Biochemist: The target is the Retrotransposon Copia-like N-terminal domain-containing protein from Tremella mesenterica, possibly just one domain of it: MSDSSDTEVKVKIVKLRGSKNYAQWEAHIATTLMGKGLLPYINAELPSTDLKDKENIQEGLKFAKAYSIIFQSLSETISSTLPSSVKDWKSPNPKSLWEEIEKQYSAAVGARQAALFQEIPKNQF

The starting design is an 84-residue minibinder: SLAALKKYLDDNFGGSYSAAFDHLFDNSEKELLDIEDRYEAVEKAGNSADNRKKKAALAREFAQALDRMNDMFGRIIQLAEMDD

Folding the sequences together gives this model.
């Protein structure tokens, strides 16, 4: 674990470039989120839009923080191909952003989708 | 305006978007929590016409503070996206 004062000099942040580095990217970002106590927010539904009590304000900011960490790690090529629904920074949704990236770049998710469609052809005899 | 923001981030955060986001969120949290505290104080003071007017003004302050945070968040996101 690098010294925080030297992080930008000693360690390059892994950016997502495509499917070939998805696994490395996923591990790096998940570890970063975990170290900040933010990993649960990639699986959490957005709270109510009512931010009028302290707990809701602080919770909503954690969603925005997780979103910002994920988004910073995307190359311009990757971010330009994402649907606008996950790029709505006024309603930052780290779960939706994470899931869309996984859908597009994870070989495991692609393999599961293909397997679901393969079941139908086997039953055609 | 994105050029001015880039210079500001370079001058104040050494070009670190992570540090810029941390600063934004810390300042915005303080501001939003202060507004909420003041809103609660007026609500506890009773439901007079004056107090309803004060609560409405504080709700507008809250919305404006949230809009400012979201606008800056989006500008930093846009800048980081371009600075690959």
């Amino acid at each position: 674990m690098s010294d925080s004062s030297d992080t930008e000099v000693k360690v390059k942040i892994v950016k997502l470039r495509g499917s070939k580095n998805y696994a490395q990217w996923e591990a790096h970002i998940a570890t970063t989120l975990m170290g900040k106590g933010l990993l649960p927010y990639i699986n959490a539904e957005l709270p109510s839009t009512d931010l009028k009590d302290k707990e809701n304000i602080q919770e909503g900011l954690k969603f925005a923080k997780a979103y910002s960490i994920i988004f910073q790690s995307l190359s311009e090529t990757i971010s330009s191909t994402l649907p606008s629904s996950v790029k709505d920074w006024k309603s930052p949704n780290p779960k939706s952003l994470w899931e869309e990236i996984e859908k597009q770049y994870s070989a495991a998710v692609g393999a599961r989708q293909a397997a679901l469609f393969q079941e139908i052809p086997k039953n055609q005899f | 305006s994105l050029a001015a923001l880039k210079k500001y981030l370079d001058d104040n955060f050494g070009g670190s978007y992570s540090a810029a986001f941390d600063h934004l969120f810390d300042n915005s949290e303080k501001e939003l929590l202060d507004i909420e505290d003041r809103y609660e104080a007026v609500e506890k003071a009773g439901n007079s016409a004056d107090n309803r007017k004060k609560k409405a003004a504080l709700a507008r302050e809250f919305a404006q503070a949230l809009d400012r945070m979201n606008d800056m968040f989006g500008r930093i996101i846009q800048l980081a996206e371009m600075d690959d």

Where do they meet?

Structural biologist: The binder's second and third helices lie along a mostly helical surface. On the target, Lys54 and Ile57 mark one end, Leu61, Ser68 and Trp89 the middle, and Phe71, Glu76, Lys15 and Arg17 the other end. All structures and binding changes here are computed predictions, not measurements.

Biochemist: Each candidate is made from the incumbent, the best design so far, and compared with it. What about valine in place of Phe62?

Structural biologist: Phe62, on the binder's third helix, rests against target Leu51 and Ile57. This candidate is predicted to bind more weakly. Valine keeps Leu51 but loses Ile57, so it is probably too short to cover this hydrophobic patch.

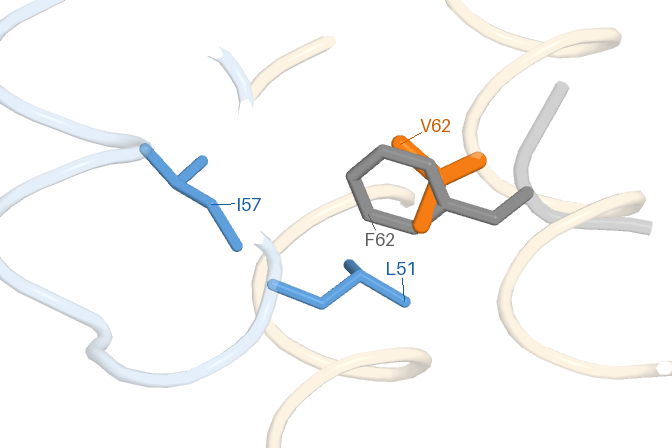
Valine (orange) in place of binder Phe62 (gray), with target Leu51 and Ile57 (blue). Dashes in these pictures mark polar contacts in a single prediction; only those that persist from model to model count as bonds in the text.

Biochemist: And tryptophan in place of Glu29?

Structural biologist: From the second helix, Glu29 hydrogen-bonds to target Gln58 and lies against Leu61. The variant is predicted to bind far more weakly. No reliable arrangement of the complex emerges, so I can only infer that glutamate's fit with Gln58 matters.

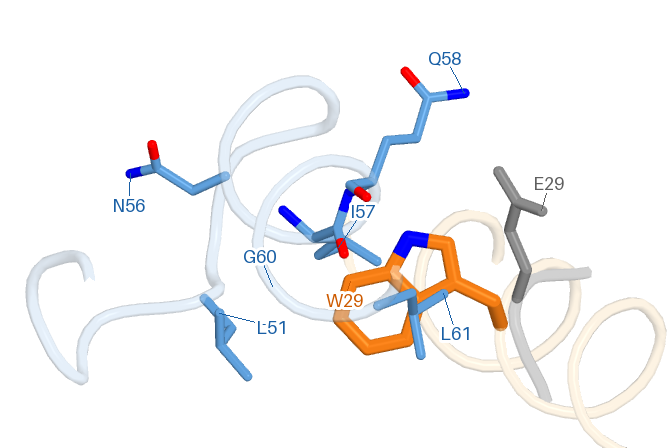
Tryptophan in place of Glu29, laid onto the earlier design's pose near target Ile57, Gln58 and Leu61.

Biochemist: What does leucine in place of Asp84 do?

Structural biologist: Asp84 ends the binder, forming salt bridges with target Lys15 and Arg17, touching Ser75 and Glu76, and hydrogen-bonding to the latter's backbone. With leucine, the design is predicted to bind more weakly. The new residue finds no stable partner, presumably because an uncharged side chain cannot pair with that basic patch.

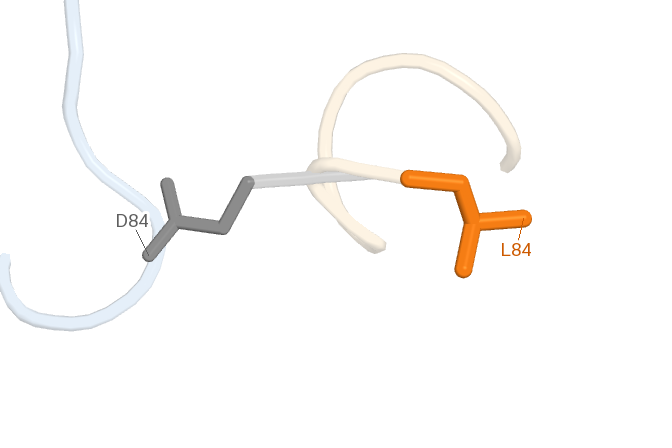
Leucine in place of Asp84, with the old binder laid onto the new pose.

Biochemist: How about lysine in place of Glu29?

Structural biologist: That reverses the charge beside target Gln58 and Leu61. It is predicted to bind far more weakly, and the binder's placement is uncertain. Like tryptophan, lysine cannot accept a side-chain hydrogen bond as glutamate does, which may explain both results.

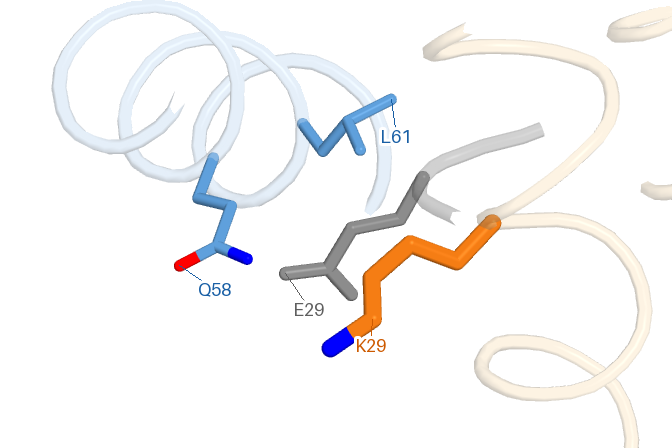
Lysine in place of Glu29, with target Gln58 and Leu61.

Biochemist: Suppose we have tyrosine in place of Asp71.

Structural biologist: Asp71, on the third helix, only grazes target Trp89. The candidate is predicted to bind more weakly. Tyrosine makes no lasting contact with the target, and the contacts leave the decline unexplained.

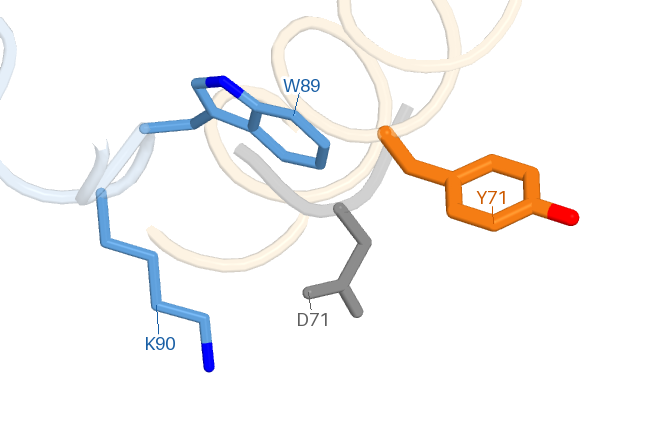
Tyrosine in place of Asp71, with target Trp89 and Lys90.

Biochemist: What happens with isoleucine in place of Leu32?

Structural biologist: Leu32 reaches from the second helix to target Ile57. Although the two side chains are isomers, this candidate is predicted to bind far more weakly. There is no dependable pose to inspect. Isoleucine branches next to the backbone, however, which may suit this helical position poorly.

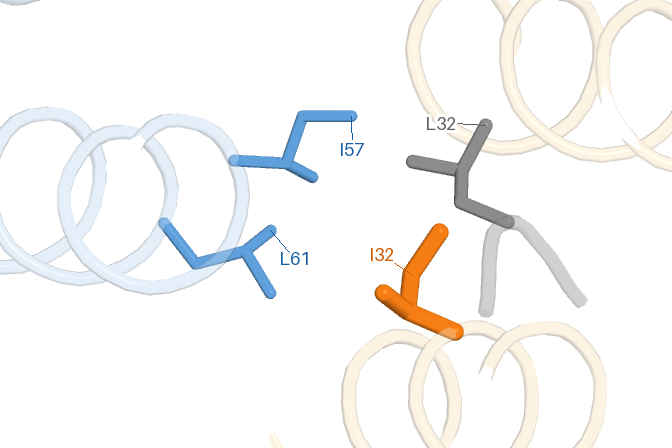
Isoleucine in place of Leu32, with target Ile57 and Leu61.

Biochemist: And arginine in place of Met69?

Structural biologist: Met69, on the third helix, sits against target Leu61. The arginine variant is predicted to bind far more weakly and cannot be placed with confidence. A likely cause is the cost of pressing a charged group against a hydrophobic surface. The starting design remains the incumbent.

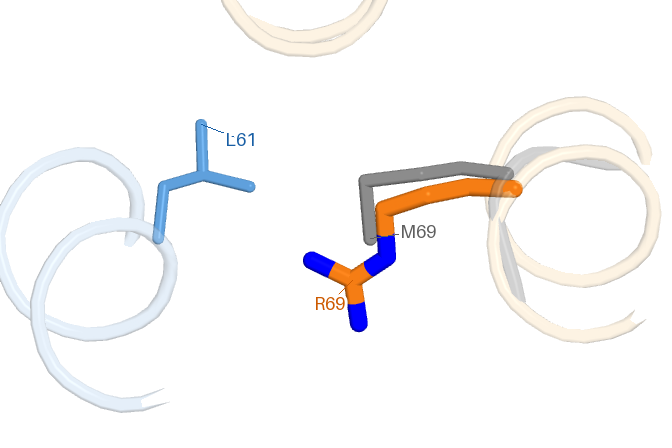
Arginine in place of Met69, with target Leu61.

Biochemist: What about valine in place of Glu81?

Structural biologist: Near the end of the third helix, Glu81 touches target Phe71 and hydrogen-bonds to Ser79. This candidate is predicted to bind far more tightly and becomes the incumbent. Valine contacts target Phe71 and Glu76, and its backbone hydrogen-bonds to that of Glu76. Binder Ala80 gains a backbone hydrogen bond to target Lys15 and contact with Gln72, while binder Ile77 reaches target Tyr67. Removing a long, negative side chain near Glu76 plausibly lets the helix end settle closer.

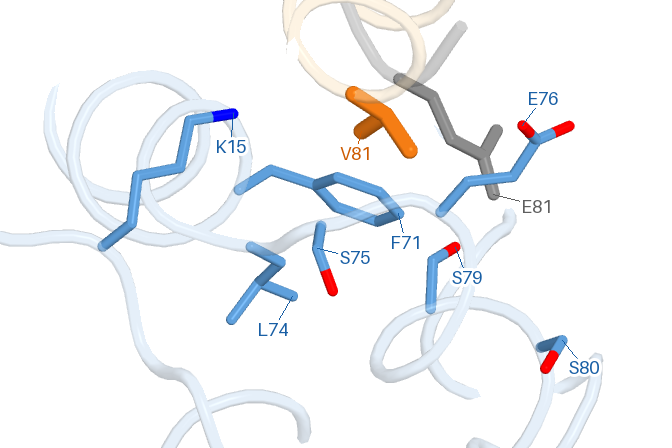
Valine in place of Glu81, with target Lys15, Phe71, Glu76 and Ser79.

Biochemist: How does leucine in place of Phe21 fare?

Structural biologist: Phe21, on the second helix, lies over target Ser68 and Gln72. With leucine, the binder is predicted to bind more tightly, so this substitution is carried forward alongside Val81. Leucine only brushes those residues, while binder Ile77 picks up both and leaves target Tyr67. The smaller side chain may make room for the neighboring helix.

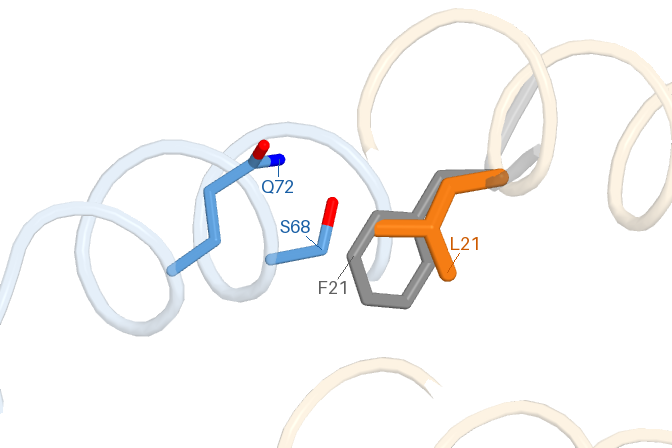
Leucine in place of Phe21, with target Ser68 and Gln72.

Biochemist: And valine in place of Leu32?

Structural biologist: Leu32 still meets target Ile57. The candidate is predicted to bind more weakly. Valine keeps that contact, binder Tyr39 gains target Leu51, and binder Asp67 pairs with target Lys90, so the contacts offer no obvious cause. Valine does share isoleucine's branching near the backbone, suggesting that shape is the problem.

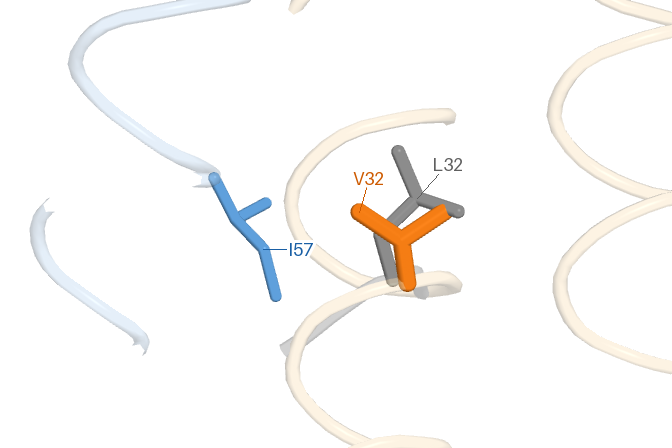
Valine in place of Leu32, with target Ile57.

Biochemist: What comes of asparagine in place of Val81?

Structural biologist: Val81 touches target Phe71 and Glu76, with a backbone hydrogen bond to the latter. Asparagine is predicted to bind about as tightly, and the incumbent keeps valine. The new residue preserves that bond and the Phe71 contact, adding hydrogen bonds to the target backbone at Phe71 and Leu74. Being compact and uncharged therefore seems more important here than being hydrophobic.

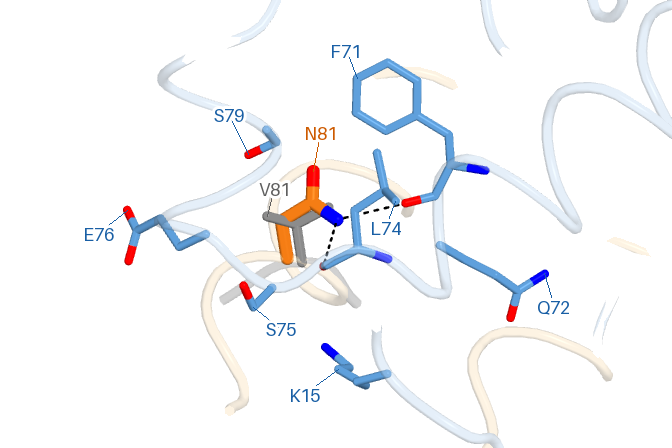
Asparagine in place of Val81, with target Phe71, Leu74 and Glu76.

Biochemist: How about methionine in place of Ile77?

Structural biologist: Ile77, on the third helix, nestles against target Ser68, Phe71 and Gln72. This variant is predicted to bind more weakly. Methionine touches the same residues, so lost partners are not the explanation. Perhaps its flexible chain fills the space less snugly.

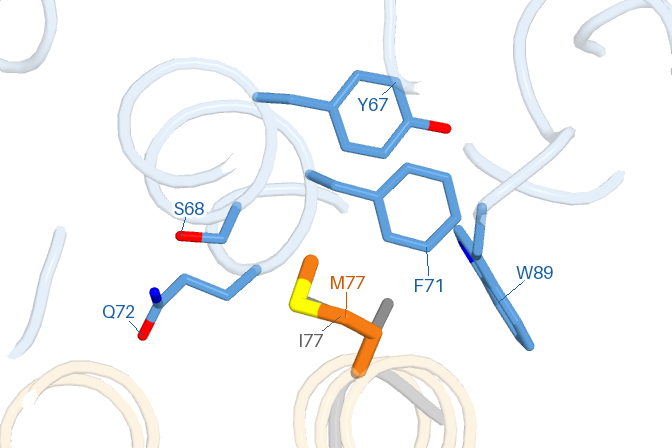
Methionine in place of Ile77, with target Ser68, Phe71 and Gln72.

Biochemist: What does histidine in place of Leu33 do?

Structural biologist: Leu33, on the second helix, contacts target Lys54, Ile57 and Gln58. The histidine candidate is predicted to bind far more weakly. Only the Ile57 contact survives. A flat, polar ring probably matches the hydrocarbon portions of Lys54 and Gln58 less well than leucine does.

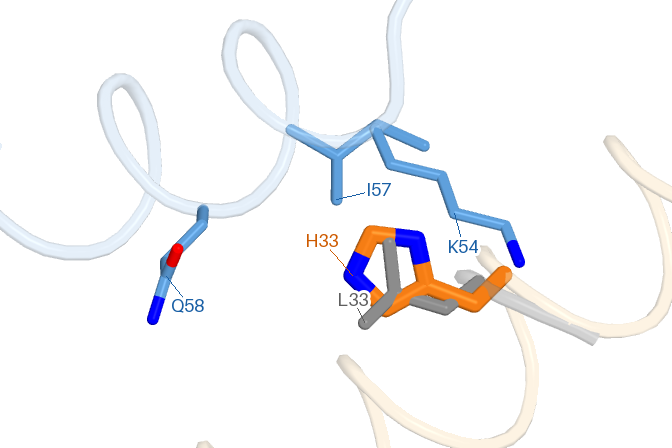
Histidine in place of Leu33, with target Lys54, Ile57 and Gln58.

Biochemist: And valine in place of Phe25?

Structural biologist: From the second helix, Phe25 covers target Ala64, Lys65 and Ser68. Predicted binding is essentially unchanged, so phenylalanine stays. Valine touches target Leu61 and Lys65, binder Phe73 takes up target Ala64, and binder Asp67 forms a salt bridge with target Lys90. These adjustments may compensate for the missing ring.

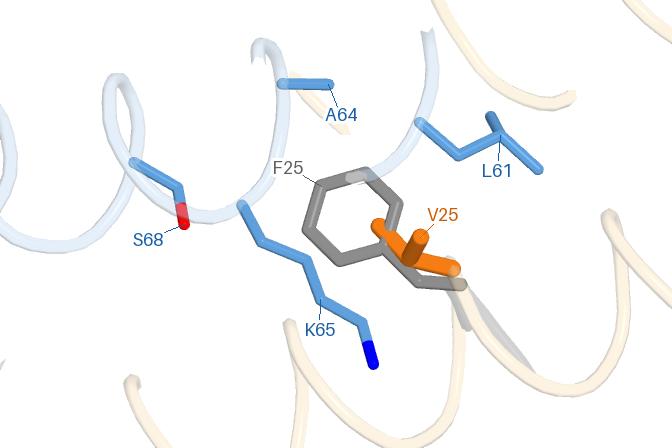
Valine in place of Phe25, with target Leu61, Ala64, Lys65 and Ser68.

Biochemist: Suppose we have aspartate in place of Glu36.

Structural biologist: Glu36, also on the second helix, leans on target Ile57. The candidate is predicted to bind about as tightly as the incumbent and is not carried forward. Aspartate retains both the charge and the contact, so the extra length appears dispensable.

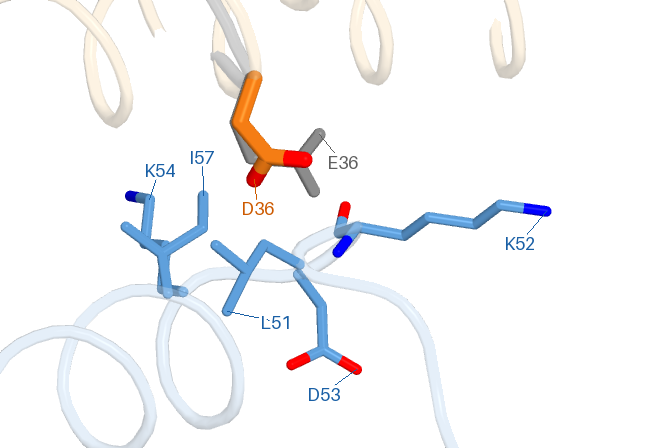
Aspartate in place of Glu36, with target Lys52, Asp53, Lys54 and Ile57.

Biochemist: What about glutamine in place of Ile77?

Structural biologist: The isoleucine's partners are again target Ser68, Phe71 and Gln72. With glutamine, the design is predicted to bind more weakly. It keeps Ser68 and Phe71 and hydrogen-bonds to the Ser68 backbone, but loses Gln72. Together with methionine, this suggests that the site prefers a compact, branched side chain to a longer, flexible one.

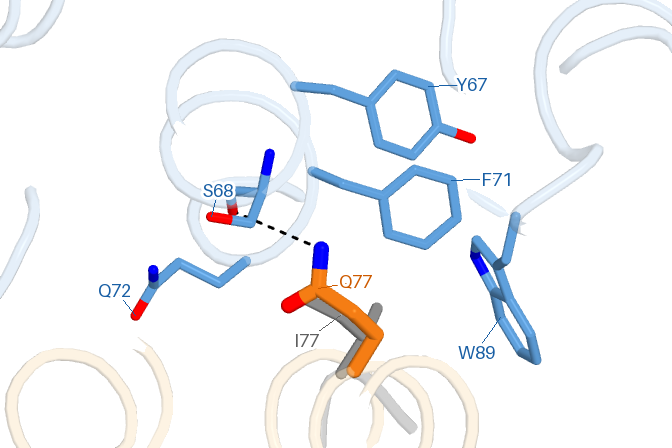
Glutamine in place of Ile77, with target Ser68, Phe71 and Gln72.

Biochemist: How does methionine in place of Phe73 fare?

Structural biologist: Phe73, on the third helix, lies against target Tyr67, Ser68 and Trp89. This candidate is predicted to bind more tightly and becomes the incumbent. Methionine keeps those partners and adds Ala64 and Pro92. Elsewhere, binder Ser18 gains a hydrogen bond to target Gln72 and binder Asp67 a salt bridge to target Lys90, though binder Ile77 loses Gln72. A flexible chain may follow this recess better than a rigid ring.

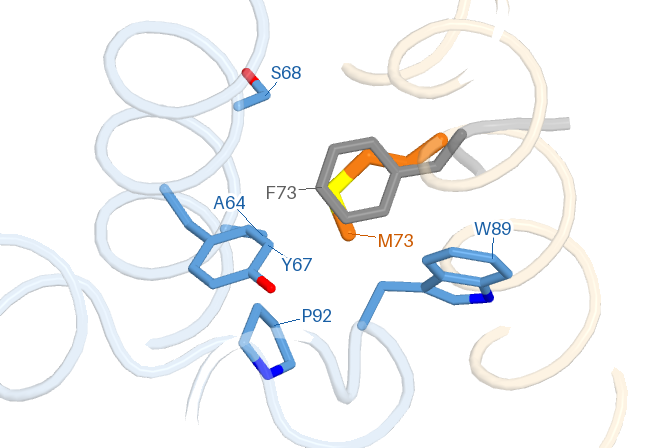
Methionine in place of Phe73, with target Ala64, Tyr67, Ser68, Trp89 and Pro92.

Biochemist: Which design is best overall?

Structural biologist: The one carrying Leu21, Met73 and Val81, which has a confidently modelled interface and is predicted to bind far more tightly than the start: SLAALKKYLDDNFGGSYSAALDHLFDNSEKELLDIEDRYEAVEKAGNSADNRKKKAALAREFAQALDRMNDMMGRIIQLAVMDD

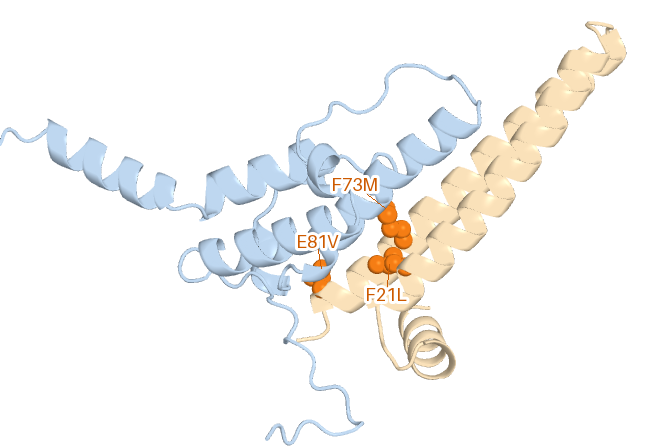
The final complex, with the target pale blue, the binder pale orange and the side chains that differ from the start as orange spheres.

Biochemist: So what does this target want from a binder?

Structural biologist: The predictions favor a closely fitted hydrophobic strip: binder Leu32, Leu33 and Phe62 around target Ile57, binder Met69 on target Leu61, flexible Met73 beside target Tyr67 and Trp89, and compact Ile77 against target Phe71. They also favor polar anchors, with binder Glu29 meeting target Gln58 and binder Asp84 pairing with target Lys15 and Arg17. Binder position 81 does best with a small, neutral residue, valine or asparagine, and position 21 prefers leucine to phenylalanine. Position 25 tolerates valine, and 36 tolerates aspartate.

On the binder, the predictions argue most strongly against tryptophan or lysine at 29, isoleucine at 32, histidine at 33, arginine at 69 and glutamate at 81. They also disfavor valine at 32 or 62, tyrosine at 71, longer flexible chains at 77, and trading the terminal aspartate for leucine.